Q: What surface does this nanobody cover on its target, a DUF2059 domain-containing protein from Comamonas? Both chains are numbered sequentially.

Target: MQLKSLGAVALASLALATSVQAAEPTPQAVTDMFLKSIVHIDAKSMEALNAYLRPARTFPGQGDFINVKEMLEVDRDYAKEMAATFLENVKLSDADKKALEPAAVQLFANVRDSQKRITCTMGQPQKVTEGVHAEMLAVNVPFKCLAPNPPEKVVAFLQRAGGAKWDLAQYRENVQTLAKGFEAAPLTQVWEAEFPLATEKKKKPLVWQNNFPRETIDVTPLQY

Starting nanobody: EVQLVESGGGLVQTGDSLRLSCAASGSRLSYYTVAWFRQAPGKQRELVARVAWDGSTSYADFAKVRFTISRDTAKQTVYLQMSSLRPEDTAVYYCAVKIMVWEYWGQGTQVTVSS

Structure prediction before any mutation:
């Protein structure tokens, strides 16, 4: 008699479990996933973005939006690769370039670390109708970021260095000063933009997509 | 030093498909945004498509439907798949990458589309 009542509780629990679904993320939450994936190169955000986009990426061979393993490898090697490119273009002997290398690597490590200090907030989505196909919904998500504001950016430094005839000691001092400028930079550079999102209005759940995120998220001018 | 080499150009007919390749030496393409440009005789060089290091893509309006840019990270190669080619697609096609202030360009591959 008492064992039969336990079966009814188990069936009710199974019915509740089958009705549980993750809430649809807001356009702001989707924008945040894109920003954290691209700007911060955040592994959890990249995996979450891939999982979120996957239902809308159904063409054979399309795959995930981000190759997370490759992105993390690129980020790991960024400072060394940028330093190598910088040193390739410096007017010093090969021996002096090798001596400068630790300072150059530290510079680009600080540049990448400064990028990861960027903080962004999202505003209210704004509906877009111009140029939008009838089967689609489109919004612009305004966002505001605070970025490090170094005394000198990389492009300005390269131009100043290109006009100079520095020896190794001068190069090392100037590169170290630039690196310290990035490390110490306050978050006083304001970057405001709009993040466009679109979705197929008849497909549920809605999957908000941006197929051209690099055209809308480019941090290069903030640091270079 | 970064060096880029395009291949896969040639003479084709209207409606044909063609796949261009961009191979790099001296650095991995996966670190950078790689772009395809084209220059028709007497015209300015124009963007066709780009693929970023995060795999995101963008296209010029004329390319959105007919062209696909892709990347093969194992081969360190970026492709431009062109379909439904038209005579107005006749151009020299270049791949390019910009690193800080430095632009690196291939020498180009000729695509000629006859009617």
């Amino acid at each position: 008699m008492q064992l039969k009542s336990l079966g009814a509780v188990a069936l009710a629990s199974l019915a509740l479990a089958t009705s549980v679904q993750a809430a649809e993320p807001t356009p702001q939450a989707v924008t945040d996933m894109f920003l954290k994936s691209i700007v911060h190169i955040d592994a959890k955000s990249m995996e979450a973005l891939n999982a979120y986009l996957r239902p809308a990426r159904t063409f054979p061979g399309q795959g995930d939006f981000i190759n997370v393993k490759e992105m993390l490898e690129v980020d790991r090697d960024y400072a060394k690769e940028m330093a190598a490119t910088f040193l390739e273009n410096v007017k010093l002997s090969d021996a002096d370039k090798k001596a400068l290398e630790p300072a150059a690597v530290q510079l680009f490590a600080n540049v990448r670390d400064s990028q990861k200090r960027i903080t962004c907030t999202m505003g209210q989505p704004q509906k877009v109708t111009e140029g939008v196909h009838a089967e689609m919904l489109a919004v612009n998500v305004p966002f505001k970021c605070l970025a490090p504001n170094p005394p000198e950016k990389v492009v300005a430094f390269l131009q100043r260095a290109g006009g100079a005839k520095w020896d190794l000691a001068q190069y090392r001092e100037n590169v170290q000063t630039l690196a310290k400028g990035f490390e110490a930079a306050p978050l006083t550079q304001v970057w405001e933009a709009e993040f466009p999102l679109a979705t197929e209005k008849k497909k549920k759940p809605l999957v908000w997509q941006n197929n051209f995120p690099r055209e809308t998220i480019d941090v290069t001018p903030l640091q270079y | 030093e970064v060096q880029l080499v395009e291949s896969g150009g040639g003479l084709v007919q209207t409606g044909d498909s063609l796949r261009l390749s961009c191979a790099a030496s001296g650095s991995r393409l996966s670190y950078y945004t790689v772009a395809w440009f084209r220059q028709a005789p007497g015209k300015q060089r124009e963007l066709v498509a780009r693929v970023a290091w995060d795999g995101s893509t963008s296209y010029a309006d004329f390319a959105k439907v007919r062209f696909t840019i892709s990347r093969d990270t194992a081969k360190q190669t970026v492709y431009l798949q062109m379909s439904s080619l038209r005579p107005e697609d006749t151009a020299v096609y270049y791949c390019a990458v910009k690193i800080m202030v430095w632009e690196y360009w291939g020498q180009g591959t000729q695509v000629t589309v006859s009617s």

A: A largely helical face. The binder's CDR3 lies on a hydrophobic patch around target M82, F86 and L158, CDR1 meets an acidic helix, and CDR2 reaches M71 and the loop around R214. All structures and outcomes here are computed, not measured.

Q: Does the binder mutation D54S leave binding unchanged?

A: No, predicted binding goes down. In CDR2, D54 rests against target M71. Serine may be too short to do so, but this candidate cannot be placed reliably, so the starting design remains the incumbent, the best so far.

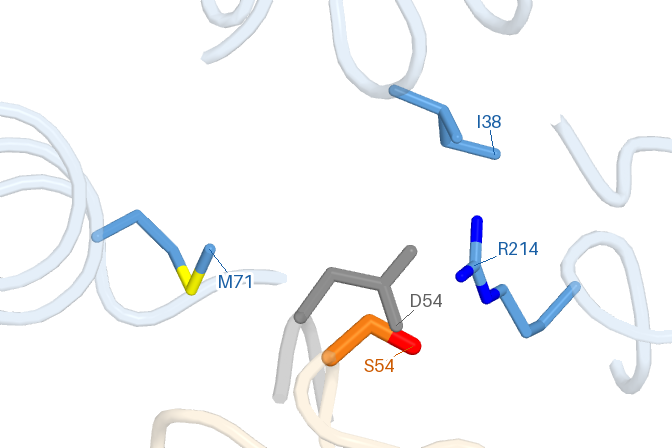
D54S near target I38, M71 and R214, with the old side chain gray, the new one orange and target residues blue. The close-ups each come from a single predicted structure, whose polar contacts are dashed; the text counts only contacts that most of the models share.

Q: Do R28K, Y31H and I99S together undermine what the incumbent does well?

A: Yes, severely, by prediction. In CDR1, R28 has no lasting contact, while Y31 lies against target V74, D77 and E81 and hydrogen-bonds to D77. I99, in CDR3, meets target M82 and T85. Smaller replacements may cover less surface, but the pose is uncertain and no one mutation can be blamed.

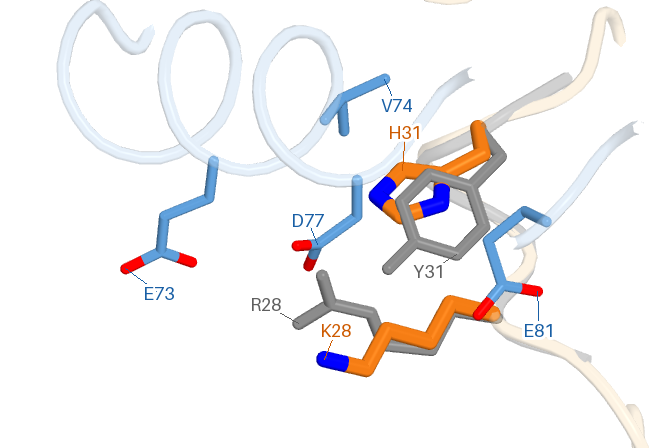
Y31H and R28K overlaid on the earlier pose, near target E73, V74, D77 and E81.

Q: How does R28M with Y31Q and I99V stack up?

A: Far behind in predicted binding, with no dependable pose. Valine keeps position 99 hydrophobic but shortens it, and glutamine removes the ring at 31; either could matter.

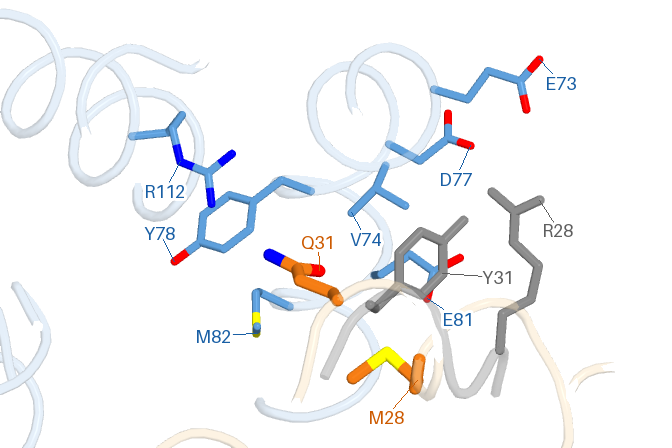
Y31Q and R28M near target E73, V74, D77, Y78 and E81.

Q: Claim: Y32S, T57P and S58F make a better binder. Agree or disagree?

A: Disagree; it is predicted to be about equal. Position 32 loses a marginal contact, P57 settles against target F212, and F58 gives up serine's contacts with F212 and E215. Elsewhere, binder S27 and R28 gain polar contacts while Y31, W53 and D54 each lose an interaction. These may cancel, and the incumbent stays.

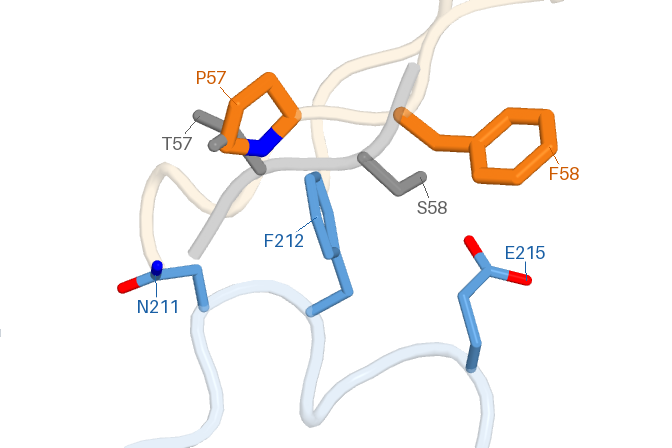
T57P and S58F near target N211, F212 and E215.

Q: R28Y: keep or toss?

A: Toss; predicted binding worsens. R28 has no consistent partner and the tyrosine candidate has no trustworthy pose, so contacts don't explain it. Positive charge may simply suit this acidic surface.

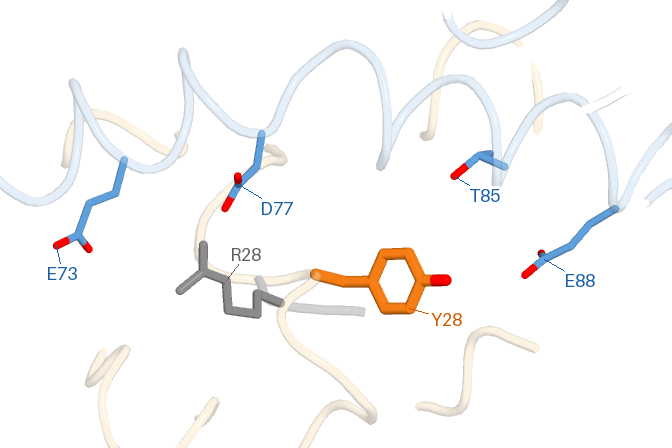
R28Y near target E73, D77, T85 and E88.

Q: Does W102T leave binding unchanged?

A: No, predicted binding drops sharply. This CDR3 tryptophan spans target T85, F86, N89 and L158. Threonine probably cannot cover that much surface, and the candidate finds no convincing placement.

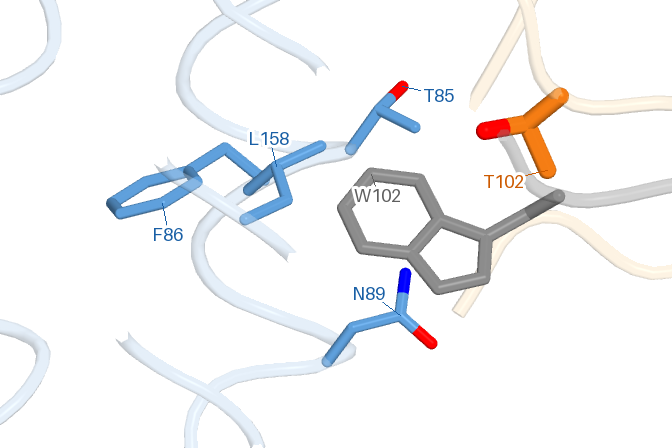
W102T near target T85, F86, N89 and L158.

Q: Do S30N, S58E and Y59F undermine the incumbent?

A: Yes, predicted binding weakens. S30 grazes target E70 and V74, S58 meets F212 and E215, and Y59 meets F212. Glutamate could repel E215, but with three mutations and an unresolved pose, that is a guess.

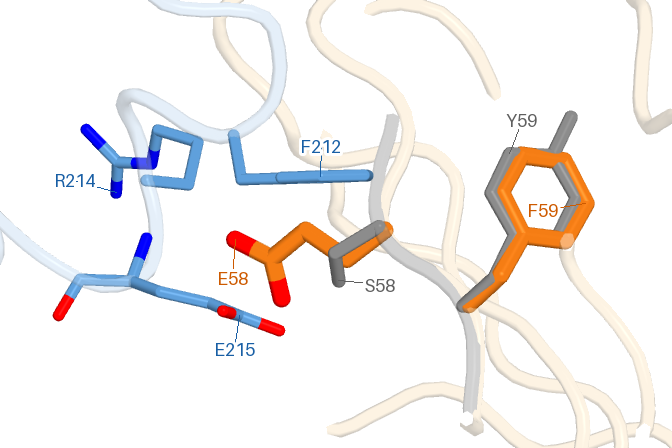
S58E and Y59F overlaid on the earlier pose, near target F212, R214 and E215.

Q: How does A52M with S58D and I99R compare?

A: Ahead in predicted binding, so all three carry forward. Position 99 trades target T85 for E81 while keeping M82, plausibly suiting arginine's long chain and positive tip. M52 only brushes target R214, which alanine rested against, and D58 sits near the like-charged E215. Binder S56 gains a hydrogen bond to R214 and M100 reaches target V154, while Y31 loses D77 and Y59 loses F212. This candidate alone cannot assign credit.

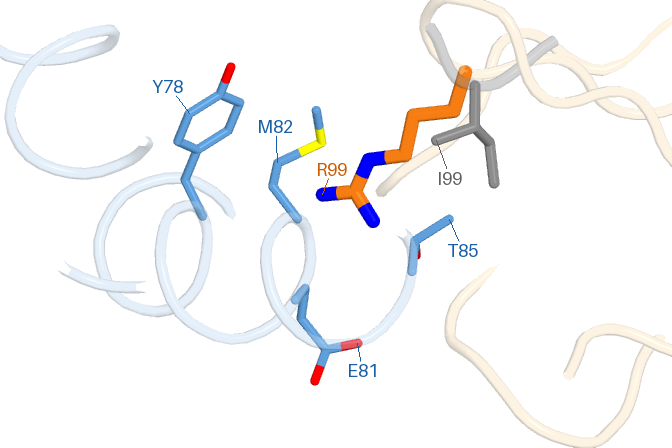
I99R near target Y78, E81, M82 and T85.

Q: Claim: V34A improves on the incumbent. Agree or disagree?

A: Disagree; predicted binding is about equal. Neither side chain at this CDR1 position holds a target contact, and valine stays.

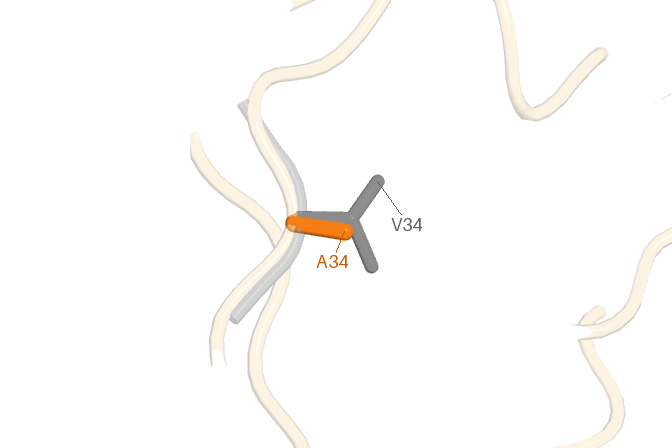
V34A, with no target residue close enough to draw.

Q: S30Y: keep or toss?

A: Toss; binding is expected to worsen. In the incumbent, S30 hydrogen-bonds to target E70. Tyrosine touches E70, M71 and V74 but loses that bond. Binder W53 also swaps target I41 for I38, and M100 loses target Y224, suggesting that the bulk disturbs the fit.

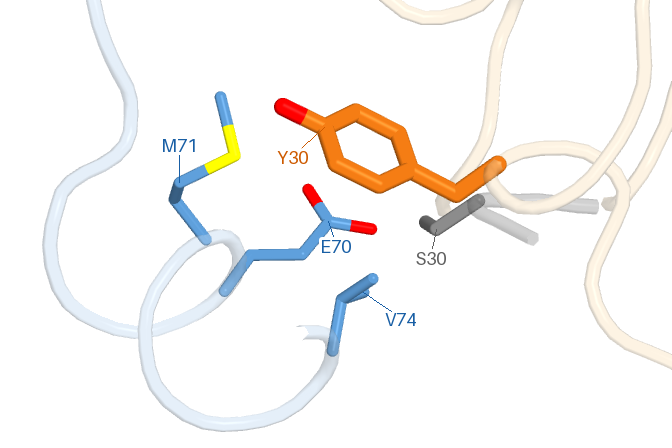
S30Y near target E70, M71 and V74.

Q: Does Y31S leave binding unchanged?

A: No, predicted binding falls steeply, leaving no clear pose. Y31 still lies across target V74 and E81. Its hydrogen bond to D77 is already gone, so the ring's coverage is probably what serine fails to replace.

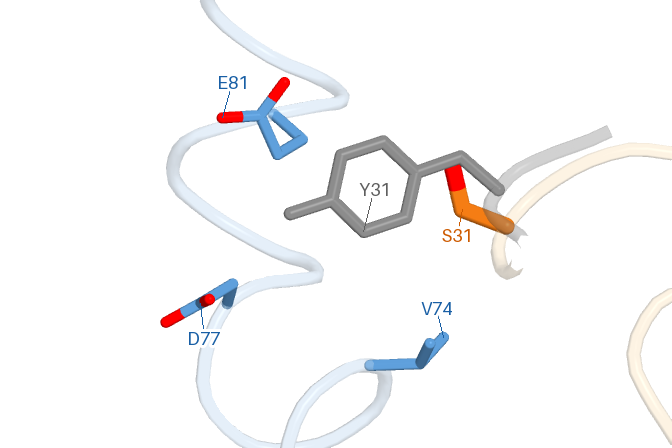
Y31S overlaid on the earlier pose, near target V74, D77 and E81.

Q: Does reverting with R99I undermine the incumbent?

A: Yes, heavily, in the prediction. Arginine lies along target E81 and M82, whereas the isoleucine candidate cannot be placed with confidence. With M52 and D58 retained, this shows that the incumbent depends on R99, perhaps for its reach and its charge near E81.

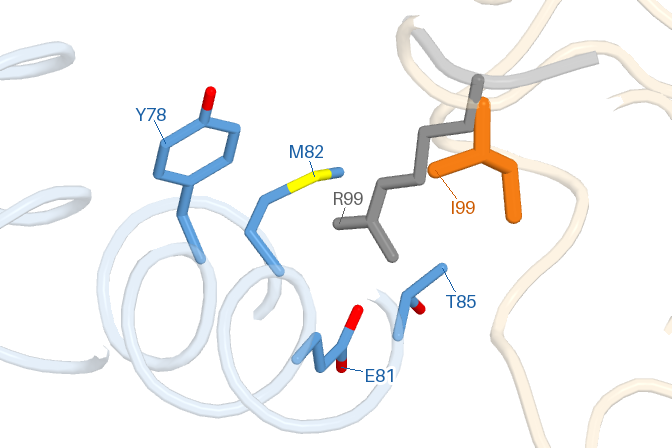
R99I near target Y78, E81, M82 and T85.

Q: How does Y104E stack up?

A: Behind in predicted binding. This CDR3 tyrosine skims target T85, E88 and N89, and glutamate keeps none of those contacts. A negative charge near E88 may also be unwelcome.

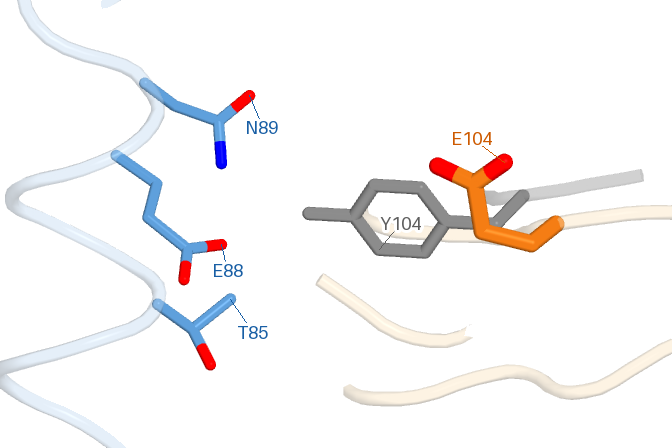
Y104E near target T85, E88 and N89.

Q: Claim: Y31R, D54L and R99H make a better binder. Agree or disagree?

A: Disagree; it is predicted to bind far worse, and its placement is doubtful. It removes Y31's ring from target V74 and E81, R99 from E81 and M82, and D54, which here touches M71 and forms a salt bridge with R214. Positions 31 and 99 are already known to be sensitive, so this says little about leucine at 54.

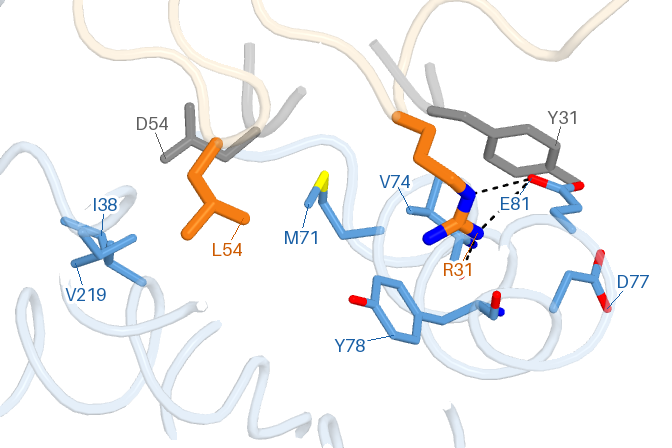
Y31R and D54L near target I38, M71, V74, D77, E81 and V219.

Q: D54W: keep or toss?

A: Keep; predicted binding improves greatly, making this the incumbent. Tryptophan gives up aspartate's contacts with target M71 and R214, and binder S56 loses its hydrogen bond to R214. In exchange, the ring nestles against target I38, V219 and Q223. Covering this largely hydrophobic spot, probably beyond serine's reach, appears to outweigh the lost salt bridge.

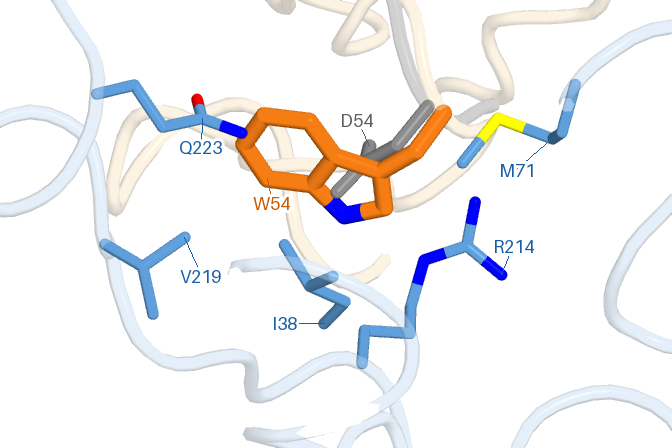
D54W near target I38, M71, R214, V219 and Q223.

Q: Do S30G, Y31F and M52K leave binding unchanged?

A: No, predicted binding goes far down, and the pose shifts. G30 loses serine's hydrogen bond to target E70, F31 keeps V74 but trades E81 for Y78, and K52 grazes R214, E215 and D218, where methionine had no stable contact. Binder R28 moves its salt bridge from target E70 to D77, W53 loses Q223, and W54 leaves V219 and meets R214. The damage cannot be pinned on one mutation.

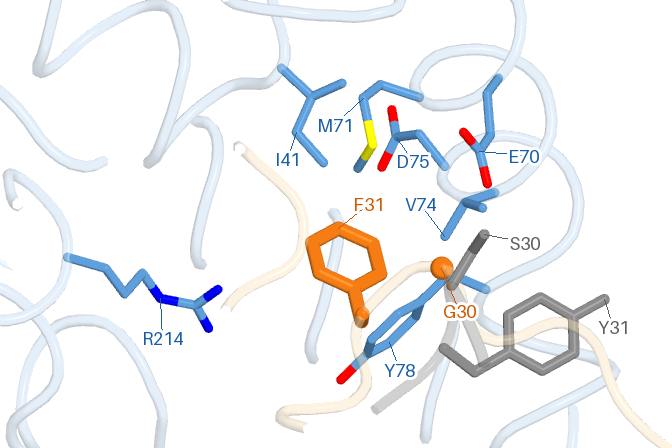
Y31F and S30G near target E70, M71, V74 and Y78.

Q: Which design comes out best overall?

A: The one carrying A52M, D54W, S58D and I99R. It is predicted to bind far better than the start, though its modelled interface is only moderately certain.

Final nanobody: EVQLVESGGGLVQTGDSLRLSCAASGSRLSYYTVAWFRQAPGKQRELVARVMWWGSTDYADFAKVRFTISRDTAKQTVYLQMSSLRPEDTAVYYCAVKRMVWEYWGQGTQVTVSS

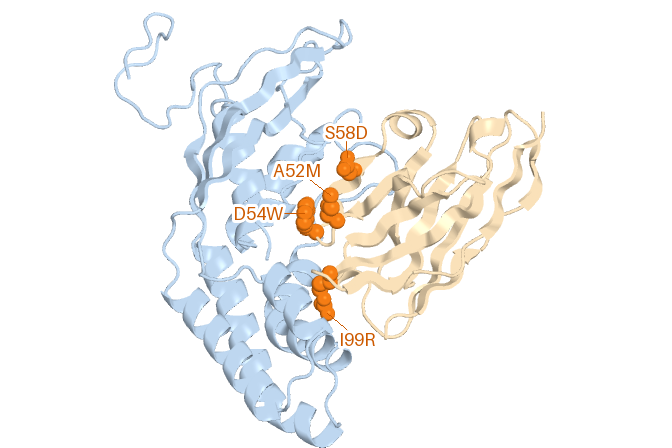
The final complex, with the target pale blue, the binder pale orange and side chains that differ from the start as orange spheres.

Q: What does this target want from a binder?

A: The predictions favor large hydrophobic side chains at two sites. In CDR3, W102 joins M100 and V101 over the patch formed by target M82, F86, V155 and L158. In CDR2, W54 meets target I38, V219 and Q223, beside W53 on I41 and M71. Of these binder positions, only 54 and 102 are tested by mutation.

Along the acidic helix, they favor tyrosine at 31, arginine at 99 and 28, and a small hydrogen-bonding serine at 30. In the final model, R28 forms salt bridges with target E70 and E73, and S30 and framework T73 hydrogen-bond to E70. Binder Y59, K64, F67 and T68 hold target R214, while the individual value of M52 and D58 remains unclear.

The predictions argue against shrinking 31, 54, 99 or 102, putting tyrosine at 28 or 30, and placing glutamate at 104.